Substitutions in a minibinder against a Gymnopus Zf-PARP-domain protein

The surface covered by this binder combined strands bearing valine, phenylalanine and cysteine, loops rich in lysine and arginine, and part of a helix. It belongs to a Zf-PARP-domain-containing protein from Gymnopus androsaceus JB14. All structures and outcomes here were computed rather than measured, so real binding may differ.

Target sequence, possibly one domain of the protein: MPGYCLEYASTSRAKCKGRKPCGGTVIHQGSLRLGCTVEFNGKECFAWRHWGCTTTKVIANMKAQFPDASDVDGFEELRAGDQAKIIQAWKDGRVADEDSVSKSFFKPPSFSNPSLDCQSFEC

Starting binder, 63 residues: PYSEEEMERILREFNDFMDEEWLRVLREVGIDADKFDDYEGENMARVMPILRRRFRARRAAAQ

Folding the sequences together gives this model.
Amino acid sequence: MPGYCLEYASTSRAKCKGRKPCGGTVIHQGSLRLGCTVEFNGKECFAWRHWGCTTTKVIANMKAQFPDASDVDGFEELRAGDQAKIIQAWKDGRVADEDSVSKSFFKPPSFSNPSLDCQSFEC
Amino acid sequence: PYSEEEMERILREFNDFMDEEWLRVLREVGIDADKFDDYEGENMARVMPILRRRFRARRAAAQ
């Protein structure tokens, strides 16, 4: 079983590896993201996705391995508000609509991307 | 044979390669991209060996 982790993005360089249309979009710094371990040459790296792009299937897979959301690596480091959202997602079997990709993109525009509109994160 | 710095760079390059090739490999093996979001399922087991092999070949060609 691959490992999972939760964290806030430290940079804006990672791209979401969820299914389309979210896949390939940038995960902005400070965004809550879900990592799934993949392996290359015996070393682990993460396939990242926005938390808001997490589907019912991904949550079902995580629940099969971690019945309690607090057992996911990195959960304890999150802010209490985000912990509550994740616990609710475990209960519901899905990410709430207000926590989805469109809601999680409701952040001030980044100065590093002035030519892009803020709606680029709606996927 | 790789230092920790070199391995970290290689892993980042592999991750970027996955971003570039992900949908293409899914299509080539006949997996519906609208349904592929299961990193631990049968679809992952089909896709990852292909991505690893192609990344290795790309690195060898670049040297």

The binder met the target with two helices and their connecting loop. Each variant was made from the best design so far, called the template. Residues belong to the binder unless marked as the target's.

Variant 1 changed L to Q at position 11 and F to Y at position 14, in the first helix. Both original residues lay against target F40 and C45, and L11 also met target K43. The predicted verdict was an impaired binder, and the template stayed. No reliable pose emerged. Adding polar groups to a hydrophobic contact was probably costly, though neither substitution was tested alone.

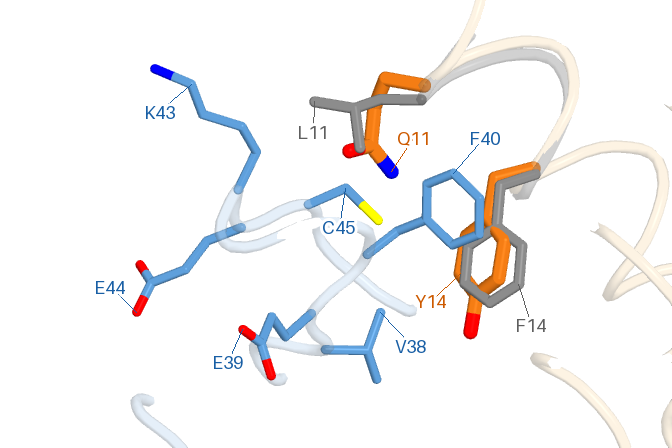
L to Q at position 11 and F to Y at position 14, overlaid on the template pose near target F40, K43 and C45, with old side chains gray, new ones orange and target residues blue. Throughout, dashed lines are the polar contacts of just the one model drawn; a bond that most other predictions lack is treated as absent in the text.

Variant 2 changed D to E at position 37 and R to N at position 52. In the loop, D37 touched target R19, T55 and V58, while R52 in the second helix touched target F40 and hydrogen bonded to the target E39 backbone. The binder was predicted to perform like the template and was not kept. E37 retained a salt bridge to target R19, and N52 preserved the arginine's contacts and reached the target N41 backbone, perhaps offsetting small losses.

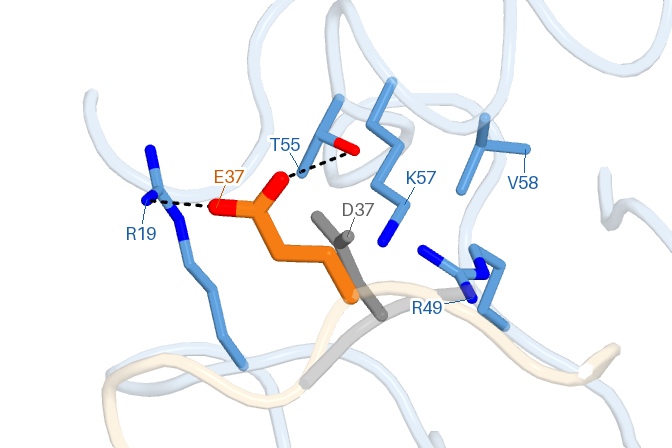
D to E at position 37, near target R19, R49 and T55.

Variant 3 changed M to Q at position 7 and I to M at position 10, where the first helix rested on target K43 and F40, respectively. The modelled interaction was preserved, and the template stayed. Each new side chain kept the same partner, suggesting some latitude at these positions.

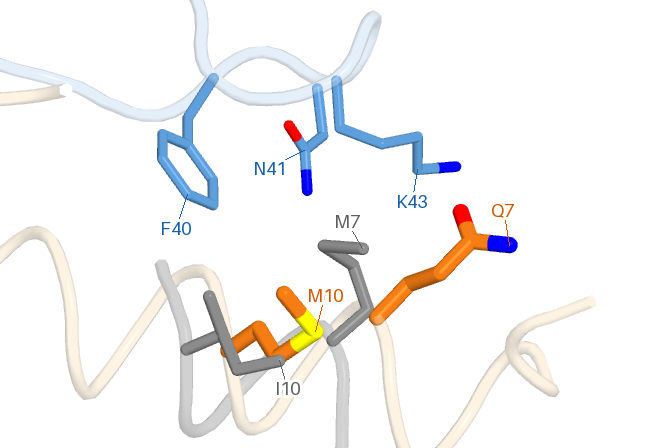
M to Q at position 7 and I to M at position 10, near target F40 and K43.

Variant 4 changed D to T at position 34 and E to D at position 40. Loop residue D34 formed a salt bridge with target K20, while E40, in the second helix, touched target P2 and N61 and hydrogen bonded to target Y4. The pair was expected to leave binding about as tight and was not adopted. Both new residues only grazed the target, but new contacts from L23 to target K20 and from D37 to target K57 may have compensated.

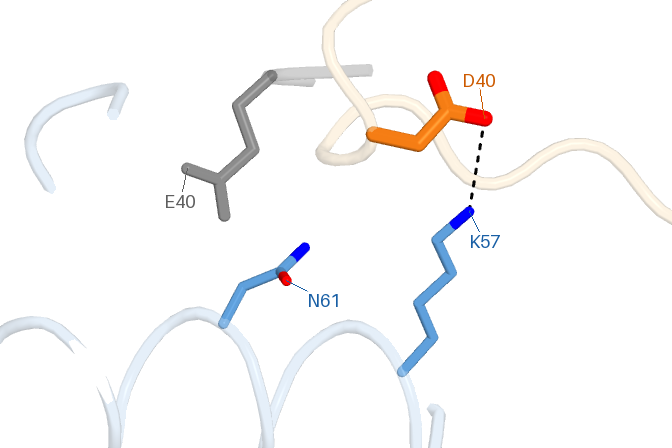
E to D at position 40, near target K57 and N61, with the old binder overlaid on the new pose.

Variant 5 changed F to M at position 36, a loop site that only brushed target R19. The model suggested that affinity remained where it was, and the template stayed. Methionine was equally peripheral, so the ring probably contributed little to the interface.

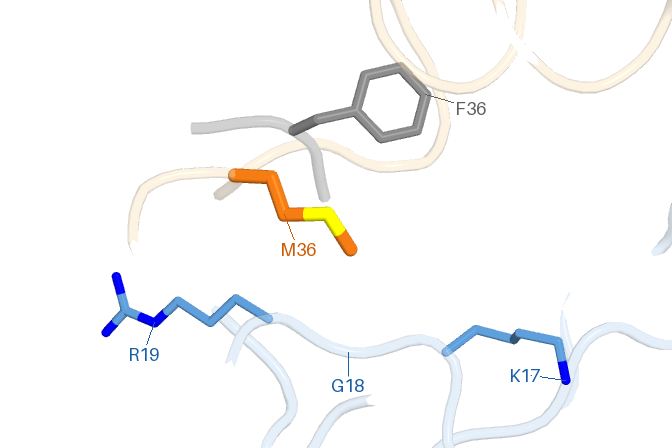
F to M at position 36, near target K17, G18 and R19.

Variant 6 changed D to N at position 19 and L to D at position 23, in the first helix. D19 touched target K15 and formed a salt bridge with target K17, while L23 had no lasting partner. The computed verdict was an equivalent binder, which was not kept. N19 hydrogen bonded to target K17 and nearby backbone, and D23 paired with target K20, so one salt bridge may have replaced another.

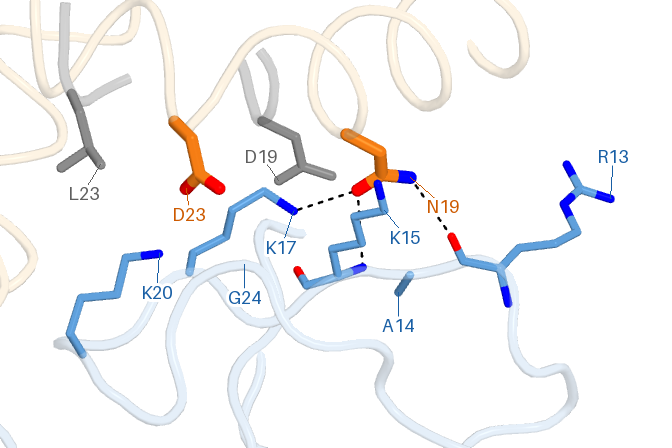
D to N at position 19 and L to D at position 23, near target K15, K17 and K20.

Variant 7 changed N to Q at position 15 and R to I at position 52. N15, in the first helix, skimmed target K17 and F46, while R52 contacted target E39 and F40. Predicted performance matched the template, which stayed. I52 kept only the contact with target F40. Q15 reached target C45 and hydrogen bonded to the target F46 backbone, possibly balancing the hydrogen bonds lost.

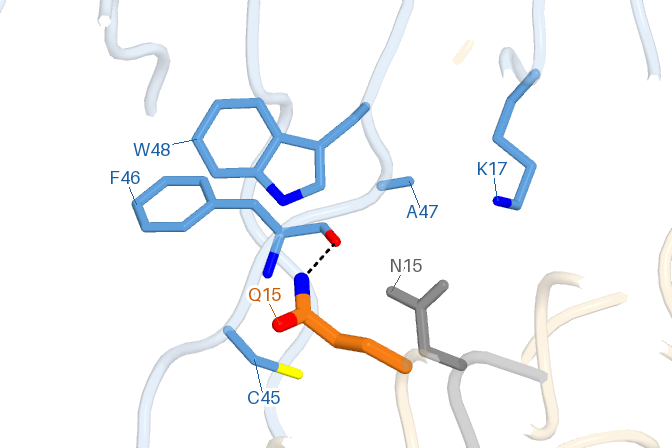
N to Q at position 15, near target K17, C45 and F46.

Variant 8 changed F to Q at position 14 and R to Q at position 56. Both leaned on target F40, from different helices; F14 also touched target C45, and R56 hydrogen bonded to target N41. The predicted interaction was weakened, and the pair was dropped. There was no dependable pose. Together with variant 1, this hinted that position 14 needed a nonpolar side chain, although both tests included a second substitution.

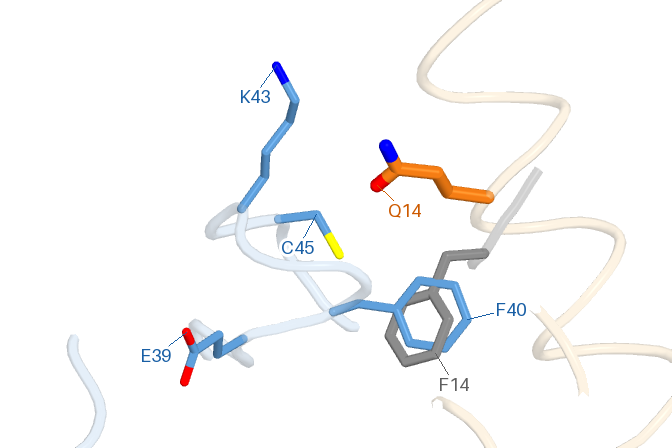
F to Q at position 14, near target F40 and C45.

Variant 9 changed E to I at position 40, replacing the glutamate that met target P2, Y4 and N61. This was expected to make binding tighter, and it became the template. I40 settled against target P2 and C36, whose nonpolar side chains probably suited isoleucine better than an acid. The loop contacts also rearranged: D34 gained a hydrogen bond to the target K20 backbone, D37 left target T55, and Y39 left target C36.

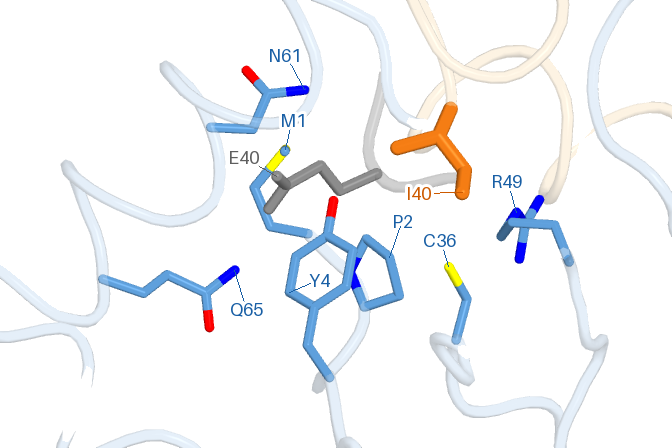
E to I at position 40, near target P2, Y4, C36 and N61.

Variant 10 changed A to V at position 33 and D to E at position 37, both in the loop. A33 grazed target G18, while D37 now formed a salt bridge with target R49 and touched target V58. The model suggested lower affinity, so neither was kept. V33 and E37 made only marginal contacts, and D34 lost its hold on target R19 and K20. Since E37 was tolerated in variant 2, the cause could have been the bulkier valine or a poorer fit of glutamate in this template.

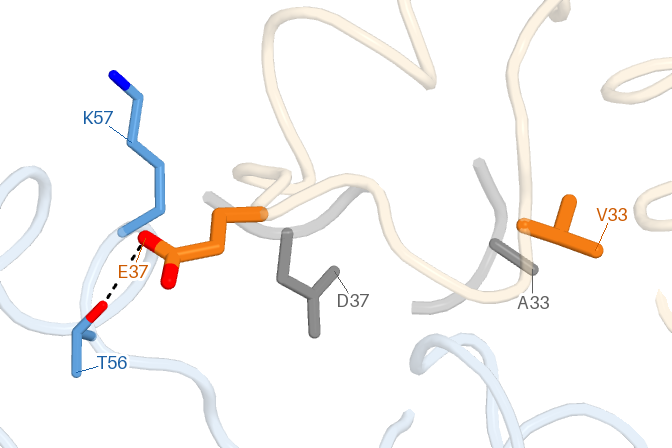
A to V at position 33 and D to E at position 37, with target T56 and K57 and the old binder overlaid on the new pose.

Variant 11 changed only D to N at position 37, the site contacting target R49 and V58. The predicted verdict was a severely impaired binder, and D37 stayed. The variant could not be placed reliably. Asparagine is nearly the same shape as aspartate but neutral, which pointed to the charge pairing with target R49 as important.

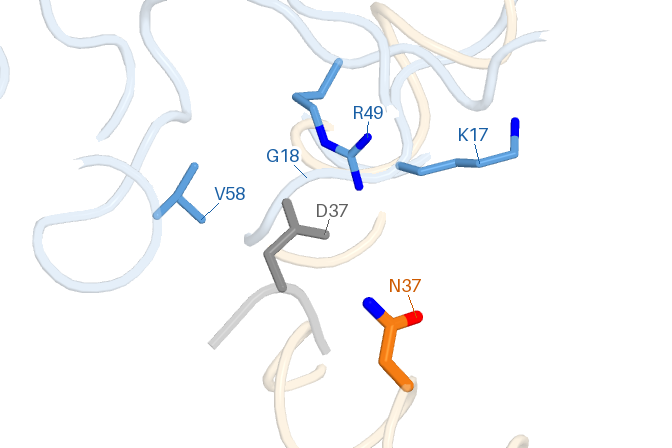
D to N at position 37, overlaid on the template pose near target R49 and V58.

Variant 12 changed D to E at position 19 and Y to A at position 39. D19 engaged target K15 and K17, while loop residue Y39 by now only skimmed target K57. The binder was predicted to outperform the template and replaced it. E19 kept the salt bridge to target K17 and reached target A14, A39 made no lasting contact, and D37 regained its hydrogen bond to target T55. Removing the ring may have let the loop settle, but the two contributions could not be separated.

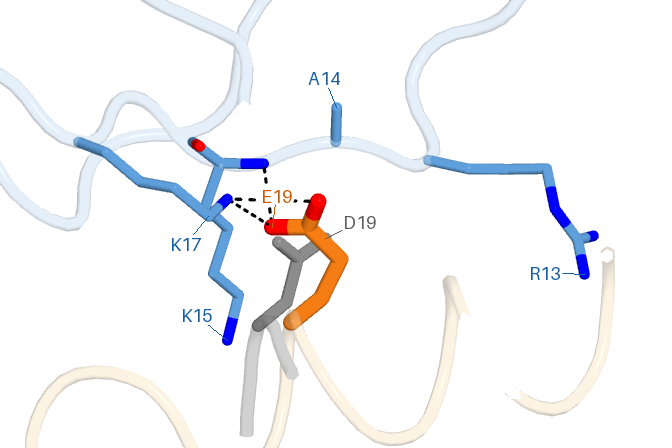
D to E at position 19, near target A14, K15 and K17.

Variant 13 changed E to K at position 19 and D to N at position 34, where the acids formed salt bridges with target K17 and K20, respectively. The modelled interaction was greatly weakened, and the template stayed. No trustworthy pose remained. Each position had tolerated a neutral residue earlier, so the likely cause was placing lysine beside a positive target loop, or losing both acids together.

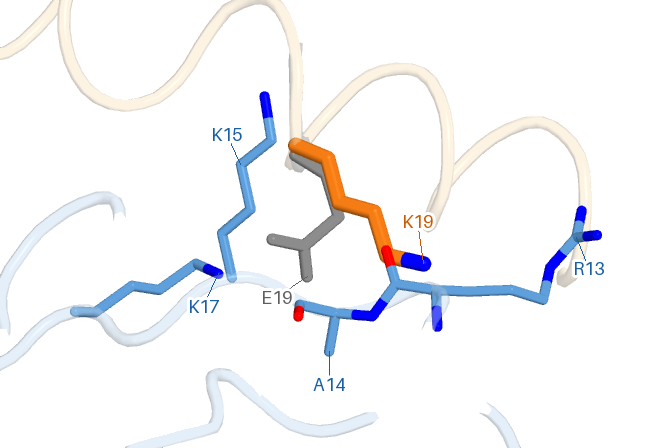
E to K at position 19, overlaid on the template pose near target R13, K15 and K17.

Variant 14 changed F to M at position 55, where the second helix rested on target F40. Binding was expected to be less tight, so F55 stayed. Methionine still reached that ring, but L11 lost contact with it and M44 lost target V38. The rigid aromatic side chain probably supported the surrounding hydrophobic packing better.

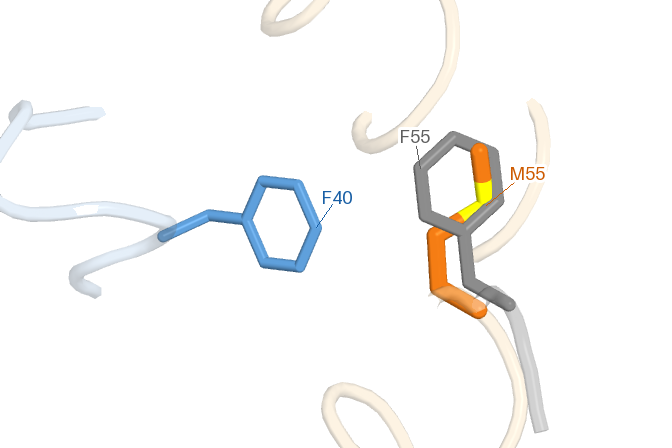
F to M at position 55, beside target F40.

Variant 15 changed D to E at position 34 and D to G at position 38. D34 lay against target R19 and held target K20 through both a salt bridge and a backbone hydrogen bond, while D38 brushed target K57. The model suggested far lower affinity, and both were discarded. The pose shifted, E34 scarcely reached target R19, G38 had no lasting partner, and D37 lost target V58. The longer acid, glycine's flexibility or the lost charge may have unsettled the loop.

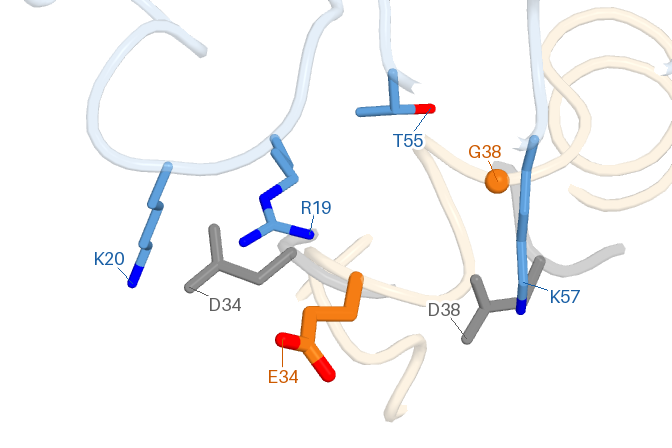
D to E at position 34 and D to G at position 38, near target R19, K20 and K57.

Variant 16 changed R to K at position 52, which touched target F40 and the target E39 backbone. The computed verdict was an equivalent binder, and R52 stayed. Lysine kept both contacts and formed a salt bridge with target E39. As in variants 2 and 7, the position appeared permissive.

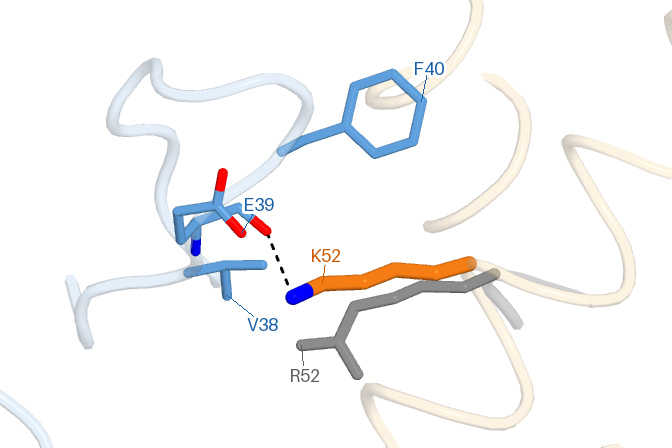
R to K at position 52, near target V38, E39 and F40.

Variant 17 changed E to D at position 19 and L to F at position 23. E19 contacted target A14, K15 and K17, while L23 had no consistent partner. The binder was predicted to outperform the template, and both substitutions were kept. D19 maintained the salt bridge, and F23 lay against target K17, G23 and G24. Glycines leave backbone accessible to a flat ring, making this new packing a plausible explanation, although it was not tested alone.

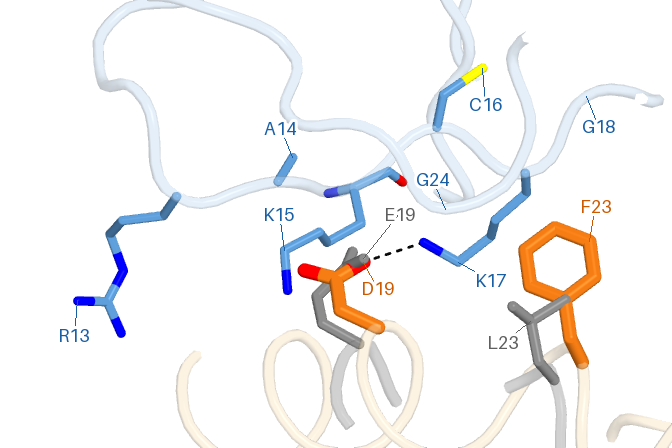
E to D at position 19 and L to F at position 23, near target K15, K17 and G24.

Variant 17 was the best design overall, with a confidently modelled interface and a far better predicted outcome than the start. It carried L to F at position 23, Y to A at position 39 and E to I at position 40, with position 19 back at aspartate.

Final sequence: PYSEEEMERILREFNDFMDEEWFRVLREVGIDADKFDDAIGENMARVMPILRRRFRARRAAAQ

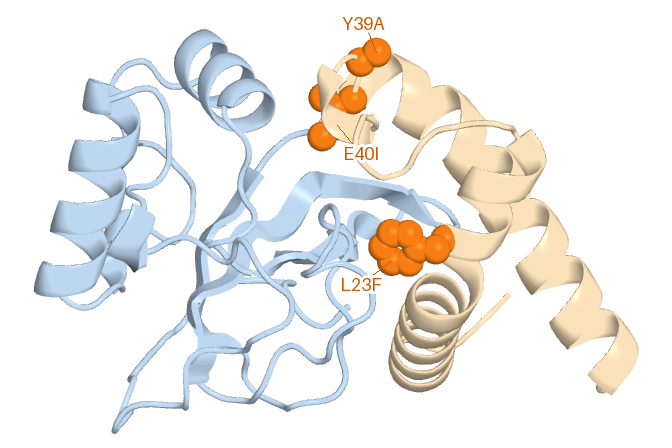
The final complex, with the target pale blue, the binder pale orange and side chains that differ from the start as orange spheres.

The predictions favored a hydrophobic cluster around target F40, built from I10, L11, F14 and F55, with M18, M44 and M48 covering target V38. They also favored isoleucine at position 40 beside target P2 and, as parts of paired substitutions, phenylalanine at 23 and alanine at 39. Against the target's basic residues they favored acids: aspartate at 37 most clearly, aspartate at 34, and either acid at 19. Positions 7, 10, 36 and 52 tolerated the replacements tried. The changes to avoid, by these predictions, were neutralizing D37 and trading F55 for methionine, and, less certainly, adding polar groups at 11 and 14, putting a positive charge at 19, or combining a longer acid at 34 with glycine at 38.